# Shaping a minibinder against a DUF167 family protein

How does a small helical protein grip a surface made largely of loops? The chosen site on this DUF167 family protein from Sneathiella offers small side chains, exposed backbone and scattered charges of both signs. A binder must cover these groups while replacing the hydrogen bonds they would otherwise make with water.

Target sequence: MSFLSTVDEKAWFRHADGLNLRVRLTPSASANRMQGVEKSGDGLTRAKVAVTVVPEKGKANKALIKILSKHLGVAQRDIDLVSGATDRNKTLLLKGDADSLEKTLKRLFAPVQ

Starting binder, 63 residues: DEDEDEEDYEENLRRAKAYTRAKLAAQGIDGDSPENDDAFYNVFKEIWPIVKAENAAKKKAAS

Predicted starting complex, target first:
């Protein structure tokens, strides 16, 4: 049995203030969705999120923070966009207890069986 | 354009999504299906500026 496992690829990584979450955002979607994970062409794993708002004047970024806040139980003020303000590939800092956040992220974005 | 009020934005969004859905349907693609979110977005990107320009032209003509 191999000790090396590809199932440990995660869309998040630790930070002193909580966890960083990598996201692939689809703006202007038909519905708001949180849709599992994908491995991008750069080899990084990203949580897939769709929002209905357009990607203009920060609307999509605000909607992303709102949907994450709702599903993770993290106040919007504790979610910072670290990179990718104008890109679909984004990194956000989730401020809080890293162990608690990780448990929640595993439930939301673990591969379904 | 930056001063678009909430009612104009929502109506423009509704129109742009309806056009997007129709264009995808002509290609045999269900725009309401999650697996087609990227296709929806790629078409929407082309339509959205057109809908905004139509709205701006209507406002200018009415002033």
């Amino acid at each position: 049995m191999s000790f090396l496992s590809t199932v440990d690829e995660k869309a998040w990584f630790r930070h002193a203030d909580g966890l960083n979450l990598r996201v692939r955002l689809t703006p202007s979607a038909s519905a708001n969705r949180m849709q599992g994970v994908e491995k991008s062409g750069d080899g990084l794993t990203r949580a897939k999120v769709a929002v209905t708002v357009v990607p203009e004047k920060g609307k999509a970024n605000k909607a992303l923070i709102k949907i994450l806040s709702k599903h993770l139980g993290v106040a919007q003020r504790d979610i910072d966009l670290v990179s990718g303000a104008t890109d679909r590939n984004k990194t956000l800092l989730l401020k809080g207890d890293a162990d608690s956040l990780e448990k929640t992220l595993k439930r939301l974005f673990a591969p379904v069986q | 354009d930056e001063d678009e009020d909430e009612e104009d934005y929502e109506e423009n969004l509704r129109r742009a999504k309806a056009y997007t859905r129709a264009k995808l349907a002509a290609q045999g693609i269900d725009g309401d299906s999650p697996e087609n979110d990227d296709a929806f977005y790629n078409v929407f990107k082309e339509i959205w500026p057109i809908v905004k320009a139509e709205n701006a032209a209507k406002k200018k003509a009415a002033s």

Every structure here is computed, and every statement about binding comes from a prediction of the interface, not from a measurement.

The binder starts with two helices against the target. From the first, Tyr9 and Lys17 hydrogen-bond to target backbone. The second presents Phe40, Tyr41, Phe44 and Trp48, while its Asp37, Asp38 and Lys52 form salt bridges with the target's Arg33, Arg88 and Glu56, respectively. Each trial makes one or more swaps in the binder, starting from the best design so far.

## Trial 1: W48Y

Relative to the starting design, W48Y is predicted to disfavor complex formation. Trp48, in the second helix, lies against the target's Val54 and Glu56 and hydrogen-bonds to the latter. Tyrosine may be unable to match both the indole's surface and its donor position, although the variant cannot be placed reliably enough to tell. Trp48 stays.

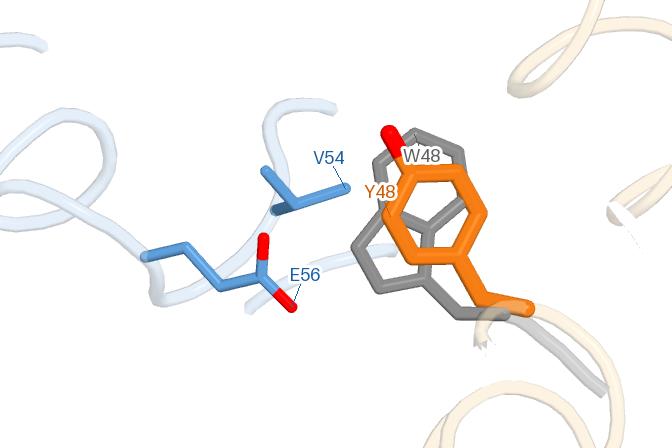
W48Y beside the target's Val54 and Glu56, with the old side chain gray, the new one orange and target residues blue. The close-ups each come from a single predicted structure, whose polar contacts are dashed; the description keeps to bonds found in a majority of the models.

## Trial 2: Y41K

If we introduce Y41K, we expect looser binding. Tyr41, on the same helix, rests against the target's Pro27, Ser28 and Arg88. Lysine removes a flat ring and could bring positive charge near that arginine, both plausible costs. The variant's position on the target is uncertain, and Tyr41 stays.

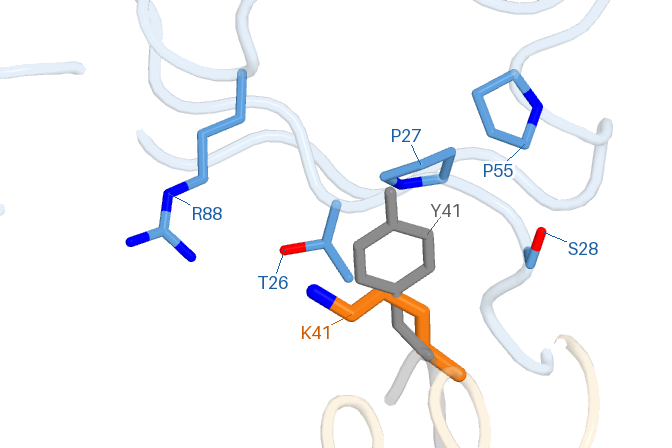
Y41K near the target's Pro27, Ser28 and Arg88.

## Trial 3: R21P/F40M

The R21P/F40M variant, modelled with the target, is seemingly a weaker binder. Arg21 only grazes the target's Ser30, whereas Phe40 covers the target loop from Ser28 to Ser30. Proline could distort the first helix, and methionine gives up a rigid ring. With no dependable model of the complex, we cannot separate these effects. Neither swap is kept.

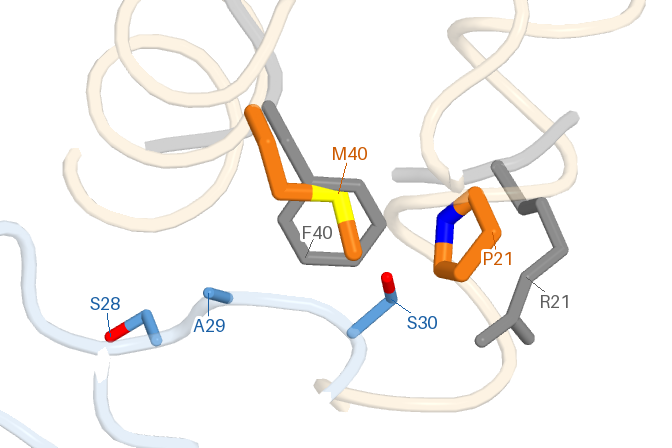
R21P/F40M beside the target's Ser28, Ala29 and Ser30.

## Trial 4: K17Q/F40W

The K17Q/F40W variant is predicted to engage the target less strongly than the best design so far. Lys17, in the first helix, hydrogen-bonds to the backbone of the target's Ala29 and Thr52. Glutamine is shorter and neutral, while tryptophan may crowd the loop that Phe40 covers. The new contacts are uncertain, either swap could be responsible, and both are dropped.

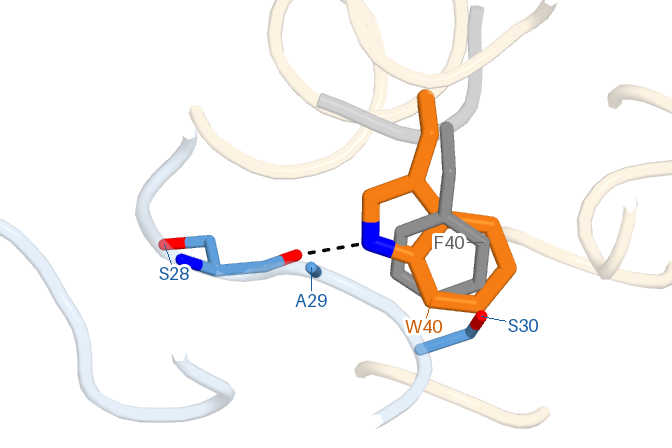
F40W beside the target's Ser28, Ala29 and Ser30.

## Trial 5: S33R

Relative to the best design so far, S33R is predicted to favor complex formation. This position, in the loop between the binder's helices, only brushes the target's Arg33 before and after the swap. The contacts do not explain the gain. S33R is carried forward.

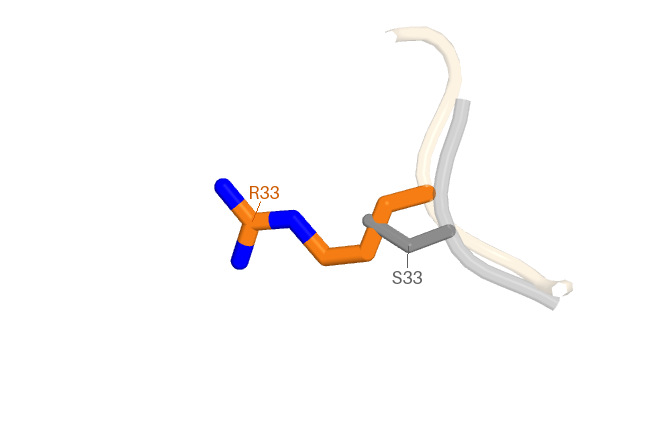
S33R, with no target residue close enough to be drawn.

## Trial 6: K17Y/W48F

With K17Y/W48F, we expect much looser binding. Tyrosine replaces the flexible lysine that reaches the backbone of the target's Ala29 and Thr52. Phenylalanine lacks the donor that Trp48 offers to the target's Glu56. Either change could matter, and no trustworthy arrangement of the complex emerges. Both are dropped.

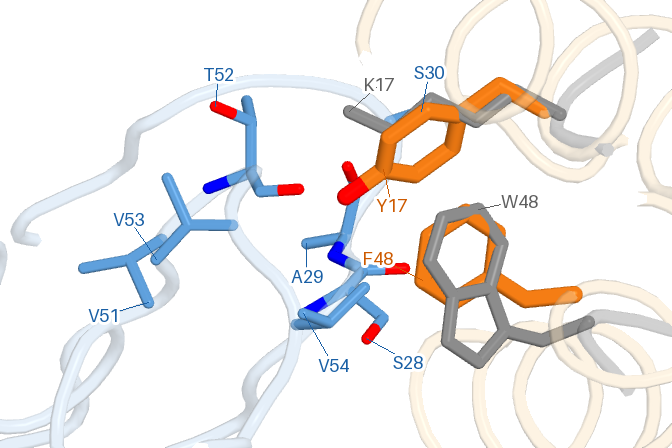
K17Y/W48F laid onto the earlier design's pose, near target residues including Ala29, Thr52 and Val54.

## Trial 7: L13H

Modelled with the target, the L13H variant is seemingly a stronger binder. Leu13, in the first helix, scarcely reaches the target's Thr52 and Val54. Histidine settles against Thr52 and hydrogen-bonds to its backbone, which a leucine side chain cannot do. This pairing of surface contact with a polar bond probably accounts for the gain.

The binder's Lys17 meanwhile leaves the backbone of Ala29 and Thr52 for that of the target's Ser30, and Tyr41 loses touch with the target's Ser28. L13H is carried forward.

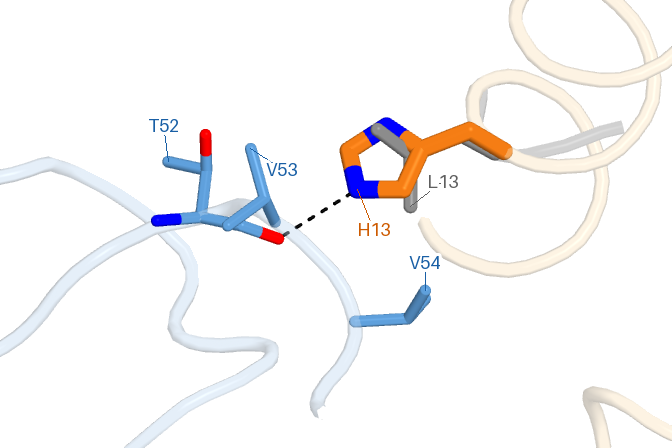
L13H beside the target's Thr52, Val53 and Val54.

## Trial 8: D1P

The D1P variant is predicted to engage the target about as strongly as the best design so far. Asp1, at the binder's N-terminus, now only skims the target's Lys57, and proline lies more closely against it. A contact at a mobile chain end may simply be worth little. Asp1 stays.

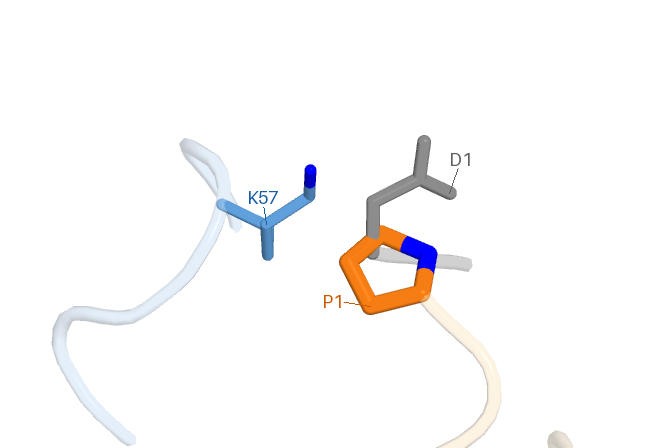
D1P beside the target's Lys57.

## Trial 9: K17M/D38E

Relative to the best design so far, K17M/D38E is predicted to favor complex formation. Met17 keeps the lysine's contact with the target's Ser30 but gives up its hydrogen bond. Glu38, in the second helix, keeps the salt bridge to the target's Arg88 but loses the aspartate's hydrogen bond to the target's Thr26.

Elsewhere, the binder's Arg21 takes over bonding to the Ser30 backbone, and Asp37 meets the target's Ala29. Methionine may be easier to bury than lysine, or glutamate may reach the arginine more comfortably, but the trial isolates neither. Both swaps are carried forward.

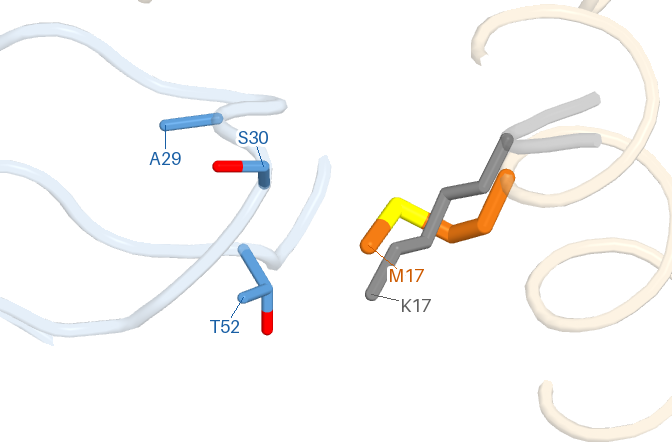
K17M near the target's Ala29, Ser30 and Thr52.

## Trial 10: H13L

If we introduce H13L, we expect much looser binding. The restored leucine makes only glancing contact with the target's Thr52, and the backbone hydrogen bond is gone. Met17 now touches Thr52, while Arg21 loses its bond to the target's Ser30. Testing this exchange in both directions supports the inference that histidine's polar ring suits the site. His13 stays.

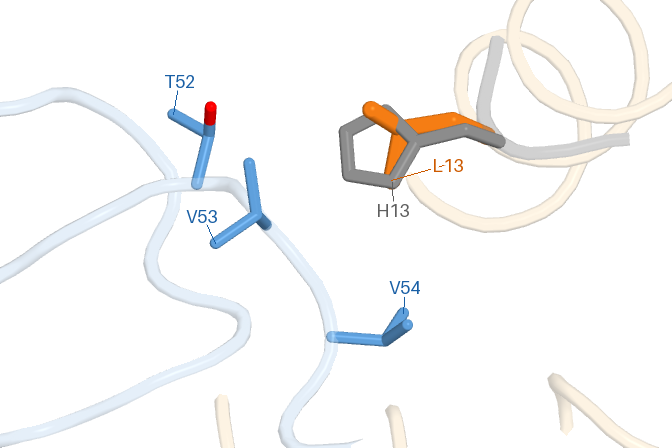
H13L beside the target's Thr52, Val53 and Val54.

## Trial 11: F40L

The F40L variant, modelled in the complex, is seemingly a far weaker binder. Leucine still meets the target's Ala29 and Ser30 but no longer reaches Ser28. The binder's Met17, Gly31 and Arg21 all lose their hold on Ser30, although Asp37 gains a bond to its backbone. The phenyl ring may help seat this whole loop in a way that a smaller hydrophobic group cannot. Phe40 stays.

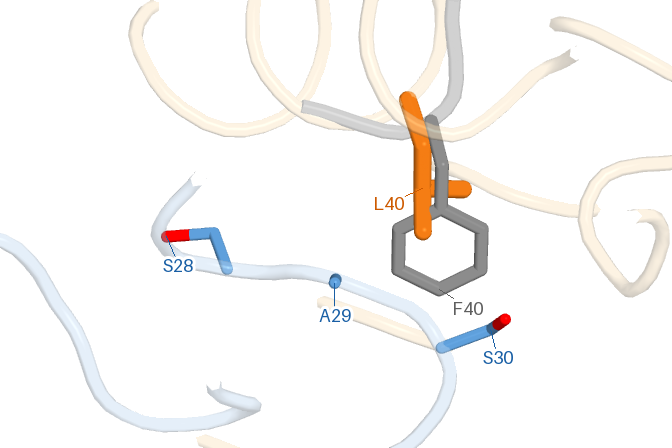
F40L beside the target's Ser28, Ala29 and Ser30.

## Trial 12: E38K

The E38K variant is predicted to engage the target far less strongly than the best design so far. Glu38 pairs with the target's Arg88, whereas lysine finds no lasting partner. Reversing the charge removes an attraction and probably adds repulsion. Glu38 stays.

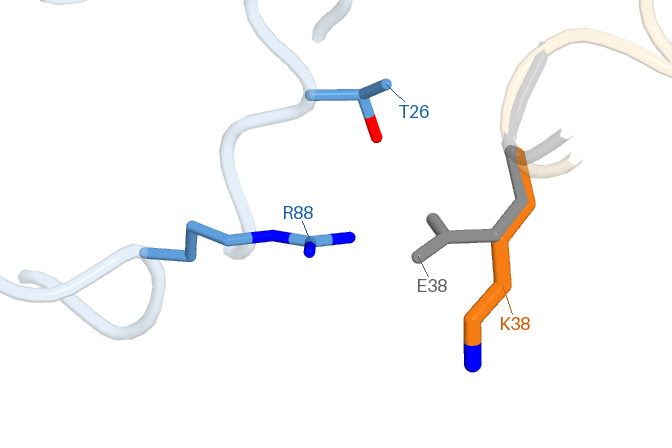
E38K near the target's Thr26 and Arg88.

## Trial 13: F40S

Relative to the best design so far, F40S is predicted to disfavor complex formation strongly. Serine hydrogen-bonds to the backbone of the target's Ser28, but the ring's cover over the loop disappears. As with leucine, Met17 and Arg21 lose contact with the target's Ser30. A new hydrogen bond apparently cannot repay so much lost packing, and Phe40 stays.

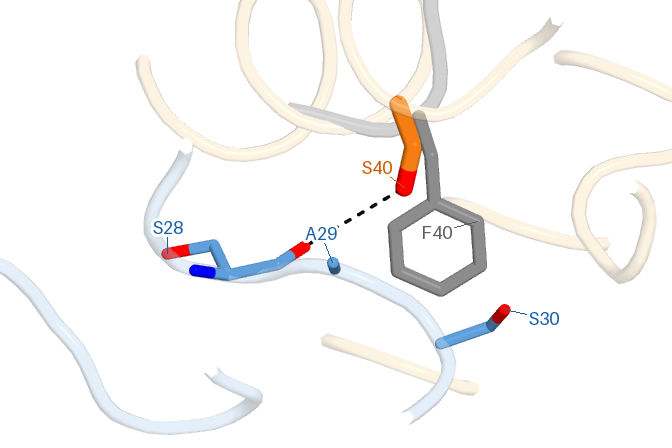
F40S beside the target's Ser28, Ala29 and Ser30.

## Trial 14: E6S/F44Y

With E6S/F44Y, we expect much looser binding. Glu6, in the first helix, has no persistent partner on the target. Phe44, in the second, lies against the target's Ser28 and Val54, where an added hydroxyl might be crowded or left unpaired. That remains conjecture, since the modelled complex is unreliable and serine could also weaken the first helix. Both swaps are dropped.

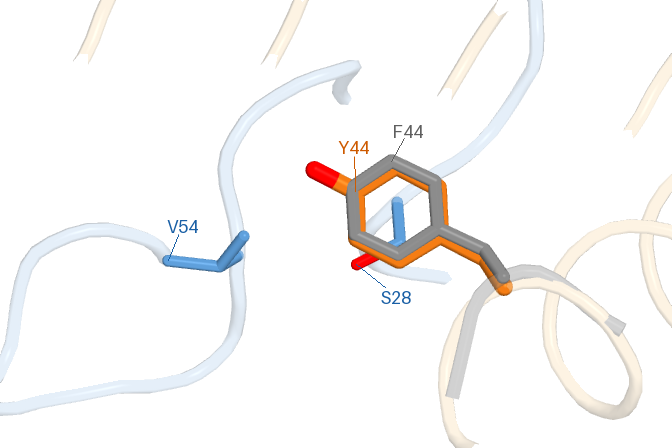
F44Y beside the target's Ser28 and Val54.

## Trial 15: E4Q/R21L

Modelled with the target, the E4Q/R21L variant is seemingly a much weaker binder. Position 4, near the start of the first helix, stays clear of the target with either residue. Leucine at position 21 loses the arginine's hydrogen bond to the backbone of the target's Ser30 and makes no replacement contact. That is the visible loss, but an indirect effect of E4Q cannot be excluded. Neither swap is kept.

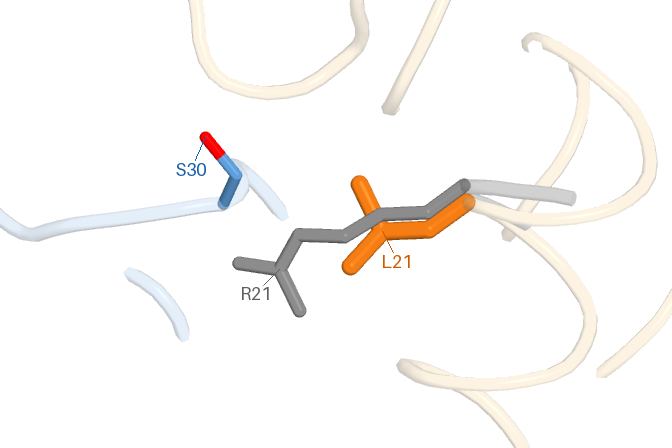
R21L near the target's Ser30.

## Trial 16: D30V/F44M

The D30V/F44M variant is predicted to engage the target more strongly than the best design so far. Position 30, in the binder's connecting loop, makes no sustained contact as either aspartate or valine. Met44 keeps the phenylalanine's contact with the target's Ser28 but loses Val54, and Phe40 also leaves Ser28.

The partners of the target's Ser30 change too. The binder's Asp32 moves against it and Asp37 bonds to its backbone, while Arg21 and Gly31 let go. The Arg21 bond is therefore dispensable in this setting. Flexible methionine or the altered loop may allow a better fit, but the contacts do not settle which. Both swaps are carried forward.

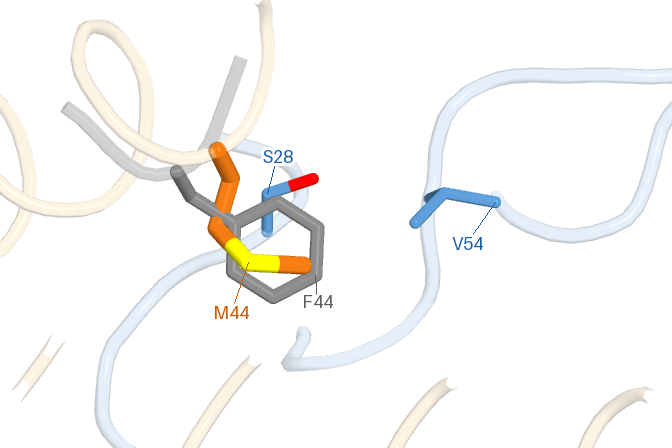
F44M near the target's Ser28 and Val54.

## Trial 17: Y41I

Relative to the best design so far, Y41I is predicted to disfavor complex formation strongly. Tyr41 lies against the target's Pro27 and Arg88, whereas isoleucine meets Ser28 instead. Glu38 also loses its salt bridge, suggesting that the ring helps position Arg88. New contacts from Met17 to the target's Thr52 and from Arg21 to its Ser30 do not compensate. Tyr41 stays.

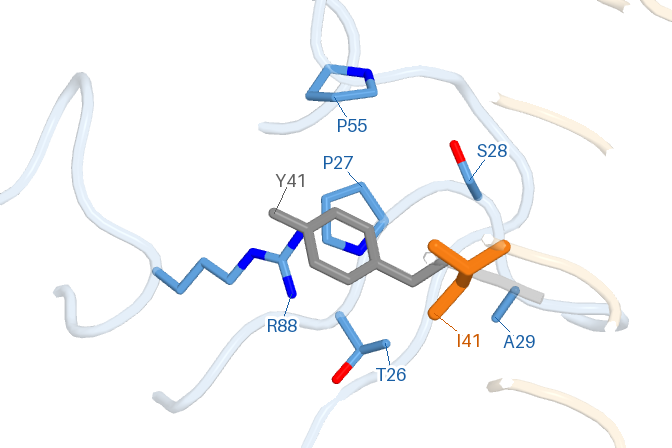
Y41I among target residues including Pro27, Ser28 and Arg88.

## The final design

The best design overall comes from trial 16 and carries L13H/K17M/D30V/S33R/D38E/F44M. It is predicted to bind far better than the starting design, with a confidently modelled interface.

Final sequence: DEDEDEEDYEENHRRAMAYTRAKLAAQGIVGDRPENDEAFYNVMKEIWPIVKAENAAKKKAAS

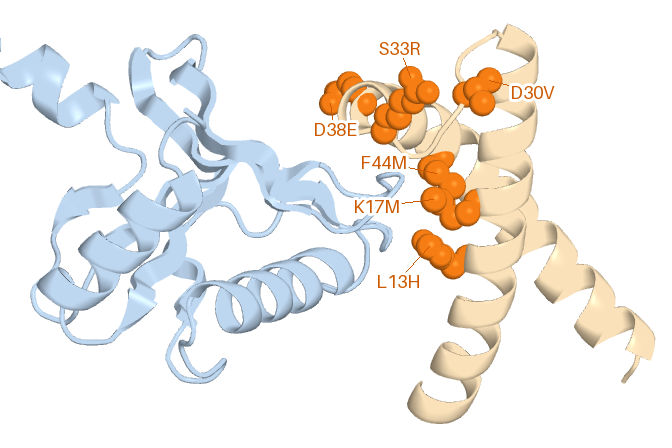
The final complex, with the target pale blue, the binder pale orange and side chains that differ from the start shown as orange spheres.

## What this target wants from a binder

The predictions favor ring-shaped side chains that cover the target's loops, often with a polar group placed for a hydrogen bond. Single swaps support His13 against the target's Thr52, Phe40 over its Ala29 and Ser30, Tyr41 against its Pro27 and Arg88, and Trp48 against its Val54 and Glu56. They also favor an acid over lysine at position 38, opposite Arg88.

The final model adds contacts that no trial tests directly. The binder's Tyr9 bonds to the backbone of the target's Val54, Asp37 joins its Ser30 and Arg33, and Lys52 pairs with its Glu56. Methionine fits at binder positions 17 and 44, though each arrives with a second swap, and the contacts leave the roles of the binder's Val30 and Arg33 unexplained.

The predictions argue against leucine at position 13, smaller side chains at 40, positive charge at 38, and replacing the tyrosine at 41 or the tryptophan at 48 with the residues tried. Above all, they favor preserving the coverage these rings provide over trading it for an isolated new contact.